# Designing a minibinder for a Moranbacteria ferredoxin

The target is a ferredoxin from Candidatus Moranbacteria.

Target sequence: MAEHGAVIKHDQEKSPKTGAWRYMHPEVDKEKCIGCATCVPFCPDACIEMKKHKEGQRDKADIDYEYCKGCGVCAEVCPIKAITMKKK

Starting minibinder: QPYNFLSLKKLKKYVKIMLETFEETFDYLYKKGDKSKAKKKIERFEKSAYLMYRVIKENFGDDKEKIDFVERSVKDMLLLAKKFKKIVNQ

Computed backbone of the complex, before any changes:
């Protein structure tokens, strides 16, 4: 028998939660980021560019939040955990 | 840093998630009638395919299974982008 209350997780997974992707985003710790660019090719919207942070340092990951959907892949692939998912 | 920490299993998982994210968000924009943003989303997805191809060439070295998987994934991404370009431009 189908139960359609809050217990059925598949209905929640089939559509975005009400604004959930608008409330979560990756944040880059520019001090931790080593400029390896590992995250860049795994972003489905190419939201990540390597941009100048300080003179004489490697470019650091910078996220274009206009296009980011909060999928979290960049945080998962970062080898040094410089990217964390946070509420906006 | 070395991509050796990314197992083939994790690589497949991450590519699957990025593909699902693209399709879901494209469908949302297209159904809303926002063709401009849907078209831009395809362009950015295509850019991601080219970036991933470059990462293969520069970083995966001798891992033939990962290289083969990523090359197939990039081809599929570009074919998907071409398909959705036809849809959005109709």
């Amino acid at each position: 028998m189908a139960e359609h209350g809050a217990v059925i997780k598949h209905d929640q997974e089939k559509s975005p939660k009400t604004g959930a992707w608008r409330y979560m985003h990756p944040e880059v710790d520019k001090e931790k980021c080593i400029g390896c660019a590992t995250c860049v090719p795994f972003c489905p919207d190419a939201c990540i560019e390597m941009k100048k942070h300080k003179e004489g340092q490697r470019d650091k990951a910078d996220i274009d939040y206009e296009y980011c959907k909060g999928c979290g892949v960049c945080a998962e692939v970062c080898p040094i955990k410089a990217i964390t998912m946070k509420k906006k | 840093q070395p991509y050796n920490f990314l197992s083939l299993k994790k690589l497949k998982k991450y590519v699957k998630i990025m593909l699902e994210t693209f399709e879901e968000t494209f469908d949302y924009l297209y159904k809303k009638g926002d063709k401009s943003k849907a078209k831009k989303k395809i362009e950015r997805f295509e850019k991601s395919a080219y970036l991933m191809y470059r990462v293969i060439k520069e970083n995966f070295g001798d891992d033939k299974e990962k290289i083969d998987f990523v090359e197939r994934s990039v081809k599929d991404m570009l074919l998907l982008a071409k398909k959705f370009k036809k849809i959005v431009n109709q």

All structures and binding outcomes here are computed predictions, with no experiments behind them.

## 1. What do K40S, S48L and M52L do together?

In the binder's second helix, K40 rests on target Y67, S48 grazes target P41, C43 and A46, and M52 packs against target P41 and F42. The trio is predicted to diminish binding sharply. The mutant has no reliable docked position, and no single replacement can be blamed, so the starting design remains the current lead.

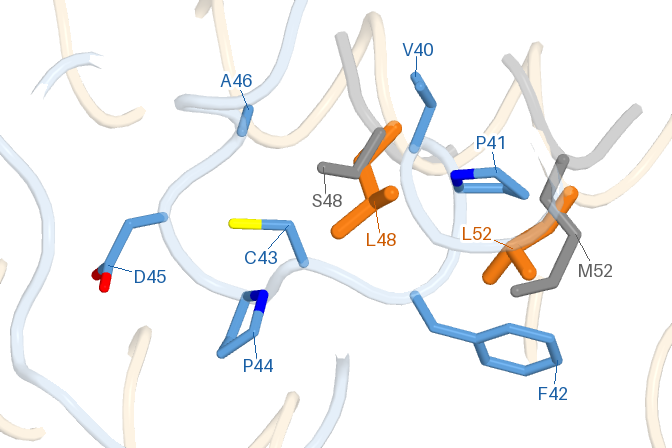
S48L and M52L beside target P41 to A46, with old side chains gray, new ones orange and the target blue. These views use one predicted model apiece and draw its polar contacts as dashes; the description keeps to bonds found in a majority of the models.

## 2. How does the binder take N4H and F22R?

Binder N4, in the opening loop, has no lasting target contact, while F22 in the first helix brushes target P44. Predicted binding falls steeply, and the mutant finds no convincing pose. The loss of such slight contact does little to explain this.

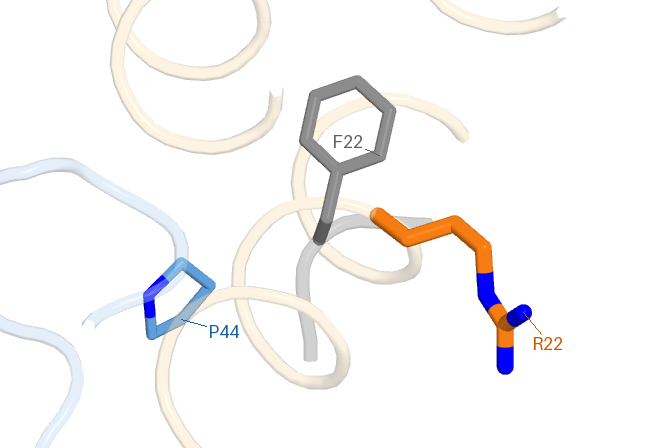
F22R near target P44, overlaid on the earlier pose.

## 3. What comes of pairing T21N with V55F?

T21, in the binder's first helix, packs on target P44, and V55, in the second, makes no regular contact. These replacements are predicted to boost binding greatly, and the mutant becomes the current lead.

In a shifted pose, N21 hydrogen-bonds to the backbone of target K69 and touches C71, while F55 lies against target P41 and F42. Binder K13 also gains a salt bridge to target E76. An amide suits exposed backbone and an aromatic ring suits a nonpolar patch, so either replacement may contribute.

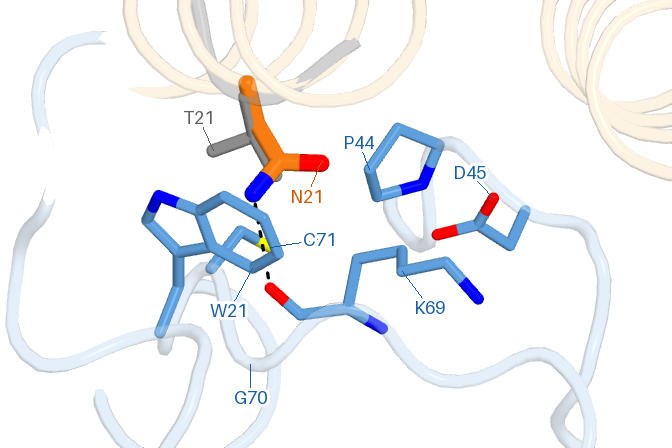
T21N among target P44, K69 and C71, with the old binder overlaid on the new pose.

## 4. What happens with Y28E and R44V?

Binder Y28, in the first helix, lies against target P16, W21 and R22. R44, in the second, hydrogen-bonds to the backbone of target D45 and A46 and packs on D45 and Y67. The pair is predicted to diminish binding severely, leaving no dependable pose. Glutamate lacks tyrosine's ring and valine's side chain cannot hydrogen-bond, so either loss could be responsible.

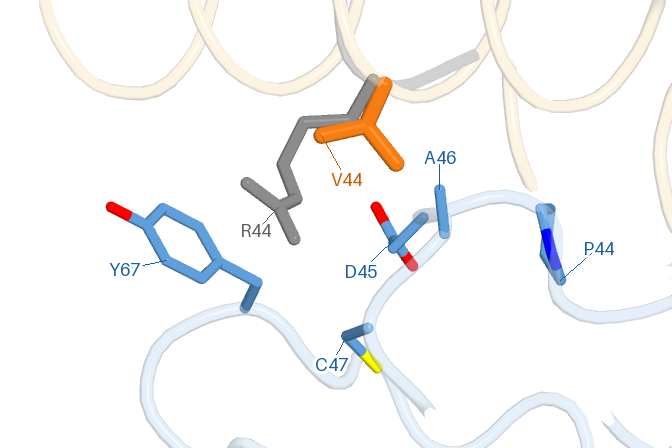
R44V near target D45, A46 and Y67, overlaid on the earlier pose.

## 5. Does K41R make a difference?

K41, in the binder's second helix, packs against target D45 and forms a salt bridge with it. Arginine is predicted to boost binding, and this mutant takes over as the current lead.

The pose adjusts, and R41 keeps the bridge while hydrogen-bonding to the backbone of target P44 and packing on K69. Binder Y3 also bonds to the backbone of target C36. Arginine's broad tip probably helps by serving an acid and a backbone carbonyl at once.

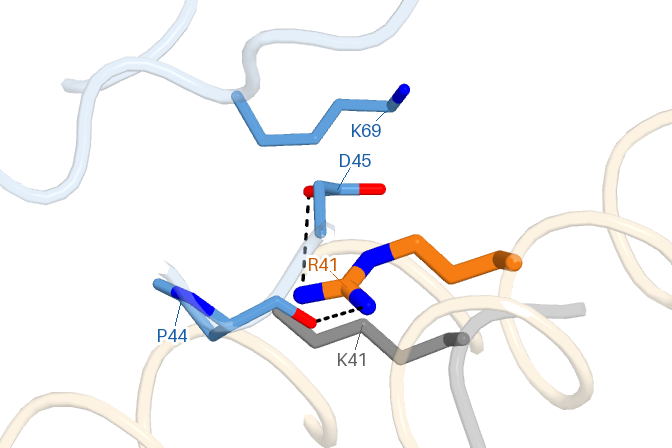
K41R beside target P44, D45 and K69.

## 6. And R41F at the same site?

Binder R41 engages target P44, D45 and K69. With phenylalanine there, predicted binding drops dramatically, and the binder has no well-defined placement. The ring offers neither charge nor hydrogen bonds, which suggests that this site needs polar chemistry more than bulk.

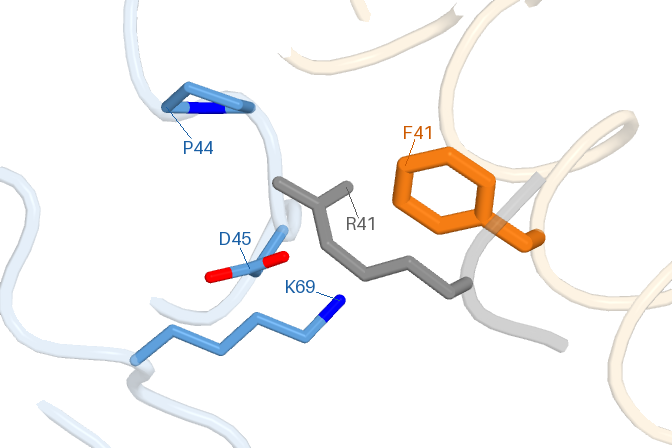
R41F beside target P44, D45 and K69.

## 7. What is the effect of F26R?

F26, in the binder's first helix, has no sustained contact with the target. Its replacement is predicted to diminish binding heavily. R26 makes no contact either, but the pose moves, breaking the hydrogen bonds from binder Y3 and N21 to the target backbone. Phenylalanine may support the binder's own fold in a way a charged residue cannot.

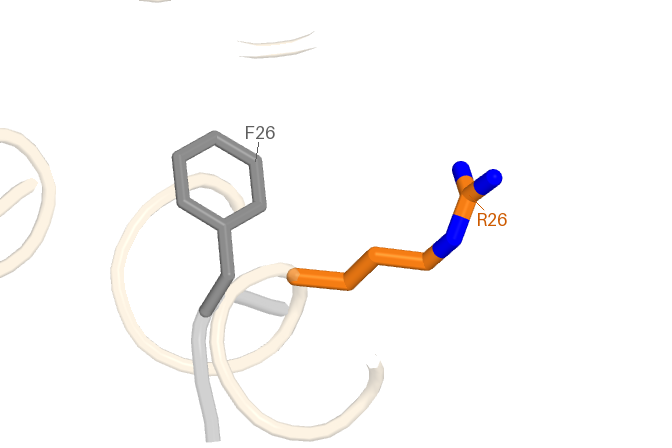
F26R, with the old binder overlaid on the new pose and no target residue close enough to draw.

## 8. How does M52V fare?

Binder M52 packs on target F42. The modelled result is a large loss of binding. V52 touches both target P41 and F42, but the binder shifts, losing Y3's bond to target C36 and R41's contact with target K69. A short, branched side chain may fit here only at the expense of contacts elsewhere.

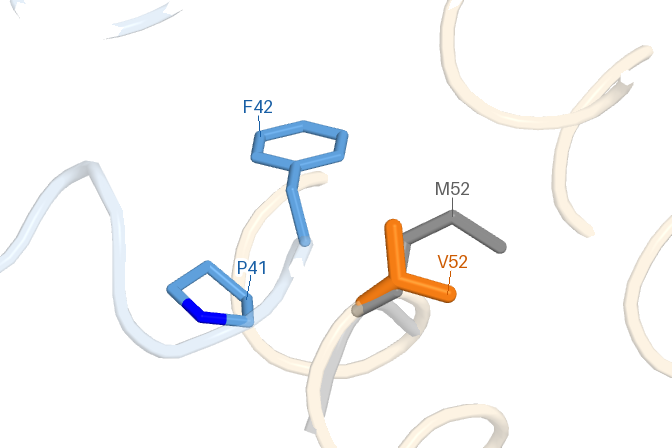
M52V beside target P41 and F42, with the old binder overlaid on the new pose.

## 9. What follows from E23L and S48T?

Binder E23, in the first helix, hydrogen-bonds to and packs on target H4, and S48 sits against target P44. Together, the replacements are predicted to diminish binding substantially.

L23 has no stable contact, while T48 bonds to the backbone of target C43. The pose changes, and binder N21 loses target K69 and C71. The new bond apparently cannot offset the losses, though the two replacements cannot be separated.

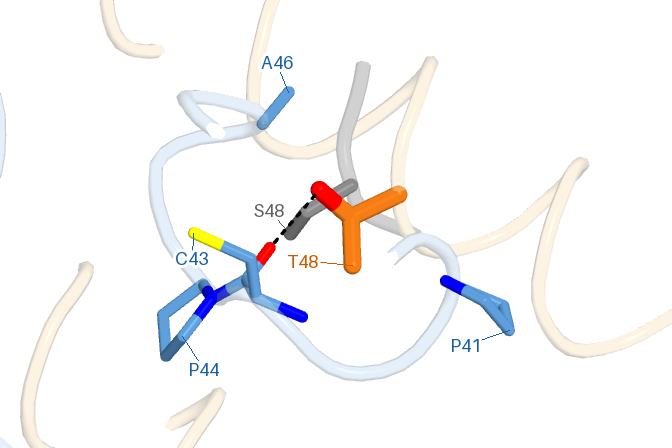
S48T among target P41, C43, P44 and A46.

## 10. What about F5Y, E23D and K86R?

Binder F5, in the opening loop, and K86, in the third helix, make no consistent target contact, while E23 bonds to target H4. This combination is predicted to boost binding, and all three replacements enter the current lead.

Y5 and R86 stay clear of the target, and D23 only skims its H4. Binder Y3 and E24 even lose packing on target T38 and T18, so the contacts do not explain the gain.

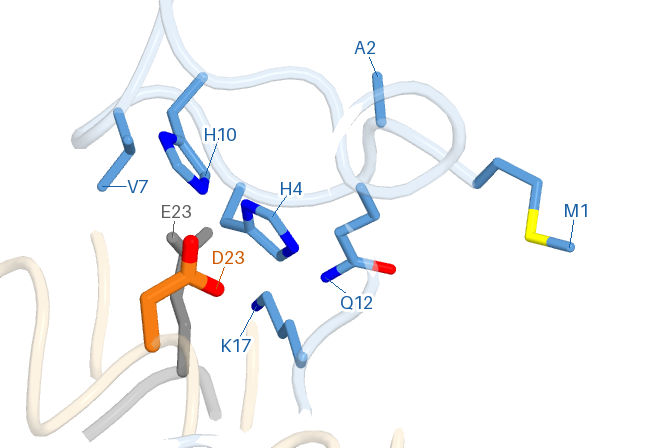
E23D near target H4, H10 and K17.

## 11. Where do D23L and D27N take the design?

In the binder's first helix, D23 lightly touches target H4 and D27 has no regular partner. Binding is predicted to diminish. L23 makes no lasting contact, N27 grazes target D11, and binder F45 comes off target P44. Both replacements remove a negative charge, which may matter, but the cause is unclear.

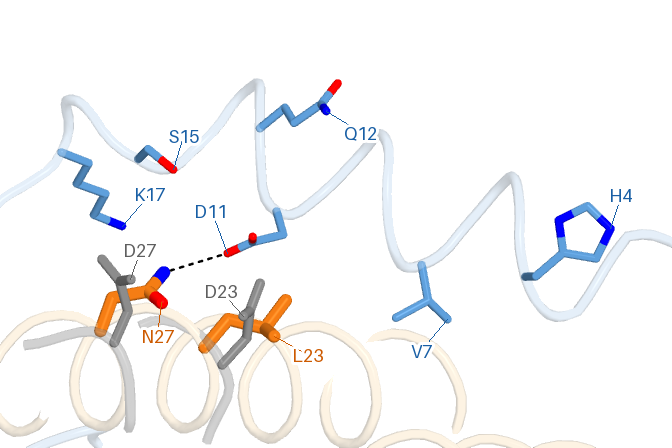
D23L and D27N near target H4, D11 and K17.

## 12. What does S48N do alone?

Binder S48 sits against target P44. Asparagine here is predicted to diminish binding considerably. N48 hydrogen-bonds to the backbone of target V40 and C43 and packs on P41 and A46, but the pose shifts and binder N21 again leaves target K69 and C71. Every mutant with a larger residue at 48 fares badly, suggesting that serine's small size lets the helices sit properly.

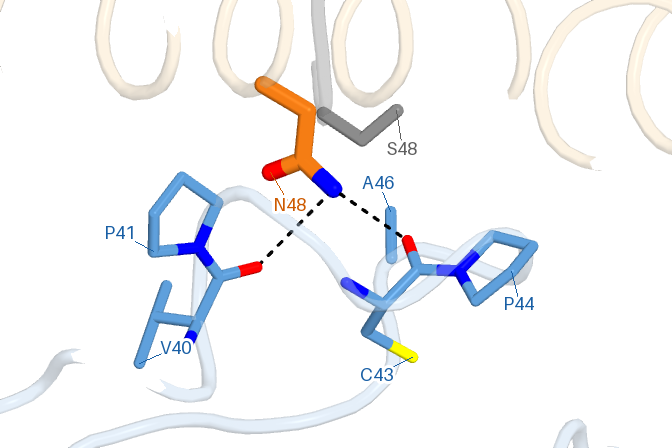
S48N among target V40, P41, C43, P44 and A46.

## 13. How do E24L and L51T play out?

Binder E24, in the first helix, packs on target K17, while L51, in the second, brushes target P41 and A46. A steep decline in predicted binding follows. L24 packs on target W21 and T51 on P41, but binder N21 loses its backbone bond and F45 leaves target P44. Those losses may outweigh the new packing, though neither replacement is isolated.

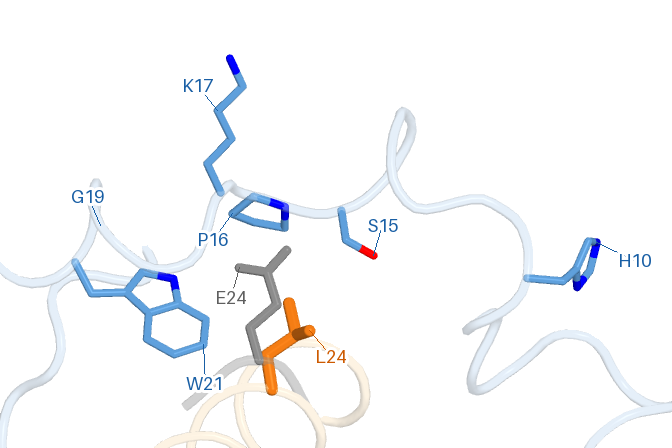
E24L near target K17 and W21.

## 14. What does D23L do by itself?

Binder D23 makes only glancing contact with target H4. Leucine is predicted to diminish binding even without D27N. L23 packs on target H10, but in the altered pose binder F45 leaves target P44, and binder R41 comes close to the like-charged target K69. Since both glutamate and aspartate feature in leads, this position seems to prefer an acid.

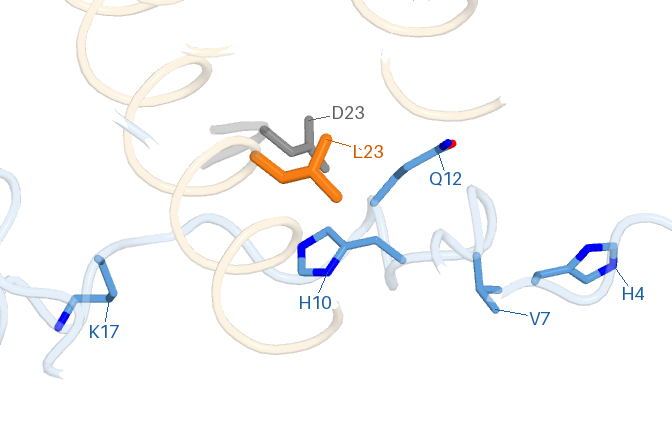
D23L near target H4, H10 and K17.

## 15. Do K16E and K83R change anything?

K16, in the binder's first helix, has no steady partner. K83, in the third, hydrogen-bonds to the backbone of target E3 and packs on E3 and H4. The mutant's predicted binding is weaker. Neither new residue holds a target contact, so losing K83's grip is a plausible cause, although the charge reversal at 16 could contribute.

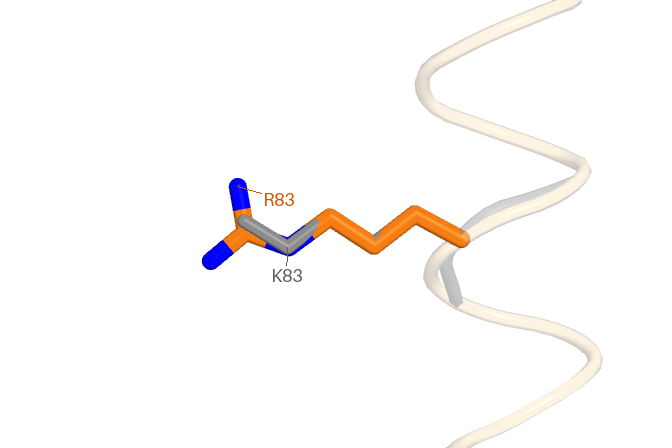
K83R, with the old binder overlaid on the new pose and no target residue close enough to draw.

## 16. What is the result of M18Y with T25L?

Along the binder's first helix, M18 packs on target F42 and P44, and T25 on target W21 and K69. These replacements are predicted to diminish binding markedly. Both new residues keep those partners, and Y18 adds target C43. However, binder N21 and R41 lose their bonds to target K69 and P44 as the pose moves, perhaps because of the extra bulk.

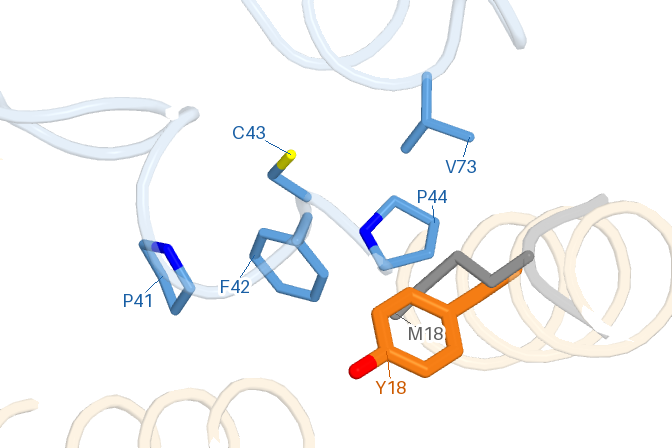
M18Y beside target F42, C43 and P44.

## 17. How does L51F behave?

Binder L51 just reaches target P41 and A46. Phenylalanine brings a major drop in predicted binding. F51 packs on target V40 and P41, while the binder shifts and its R41 loses target K69. The ring may nudge the helix out of place, though the contact changes are modest for such a drop.

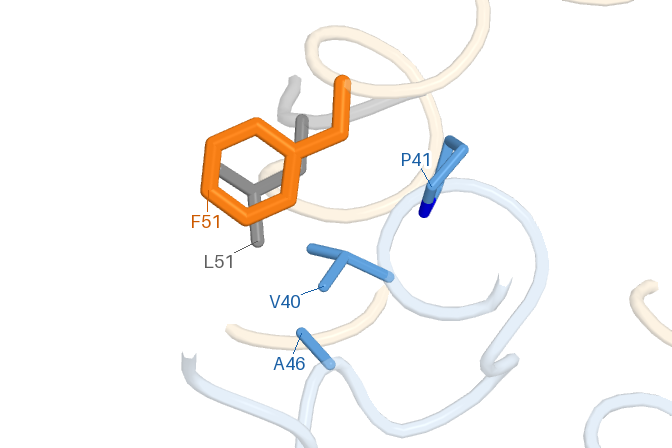
L51F beside target V40, P41 and A46.

## 18. What do Y14I, D27N and M52L add up to?

Binder Y14, in the first helix, covers target F42, V73 and V77. D27 has no regular contact, and M52 touches target F42. The set is predicted to diminish binding by a wide margin. I14 and L52 keep the same partners and N27 has none, but binder L11 loses target F42. A poorer fit around that ring is possible, though no one replacement can be singled out.

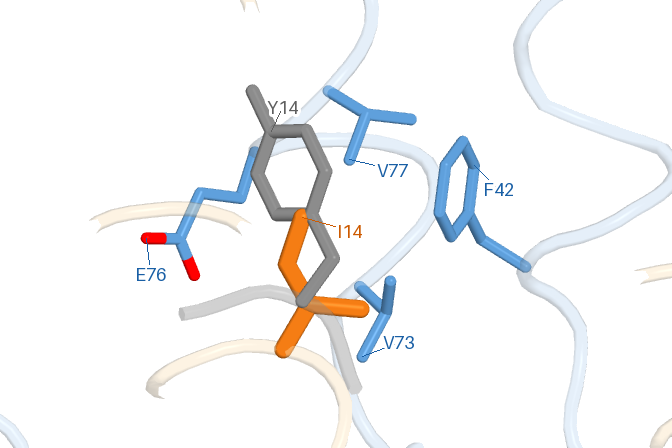
Y14I beside target F42, V73, E76 and V77.

## 19. What does F22R do on its own?

In the current lead, binder F22 has no persistent target contact. Arginine is predicted to diminish binding strongly. R22 skims target P44 in a displaced pose, where binder M18 loses target F42 and binder N21 loses target K69 and C71. Like F26, F22 may hold the first helix in place, which would also fit the result of mutant 2.

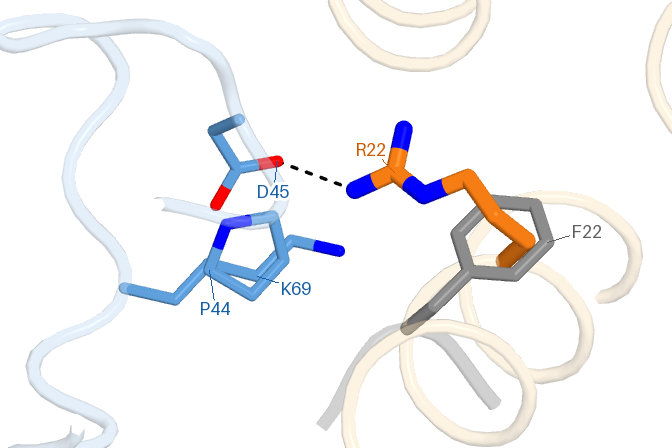
F22R near target P44, D45 and K69.

## What this target wants from a binder

The best design is mutant 10, carrying F5Y, T21N, E23D, K41R, V55F and K86R. Its interface is confidently modelled, and its predicted binding is far stronger than the starting design's.

Final sequence: QPYNYLSLKKLKKYVKIMLENFDETFDYLYKKGDKSKAKKRIERFEKSAYLMYRFIKENFGDDKEKIDFVERSVKDMLLLAKKFKRIVNQ

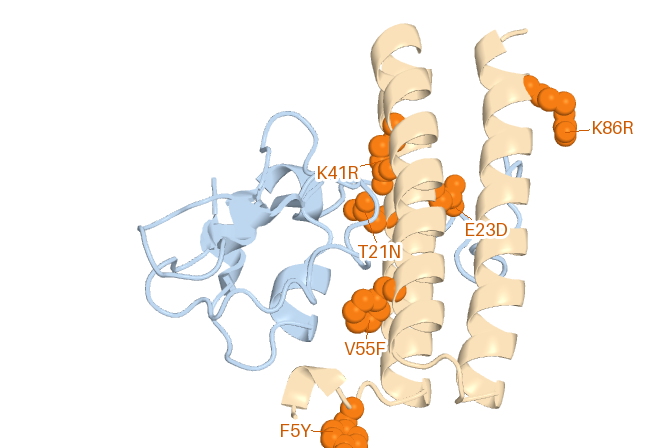
The final complex, with the target pale blue, the binder pale orange and side chains that differ from the start as orange spheres.

The predictions favor nonpolar cover over the target's P41, F42, P44, V73 and V77, supplied by binder L6, L11, Y14, I17, M18, F45, M52 and F55. Binder T25 and Y28 extend the packing to target W21, and the third helix meets target E3 and H4 through K83 and its nonpolar neighbors.

Around the target's D45 and K69, they favor polar side chains that reach backbone: asparagine at binder position 21 and arginines at 41 and 44. The evidence is clearest at 41, where arginine outperforms lysine and phenylalanine does far worse. Binder K13 adds a salt bridge to target E76, and an acid is preferred at binder position 23.

The models argue against enlarging binder S48, putting phenylalanine at 51, shortening M52 to valine, or replacing F22 or F26 with arginine. Extra local contacts often accompany weaker predicted binding when the pose shifts, so the favored replacements are those that leave the backbone hydrogen bonds of binder N21 and R41, and the packing around them, intact.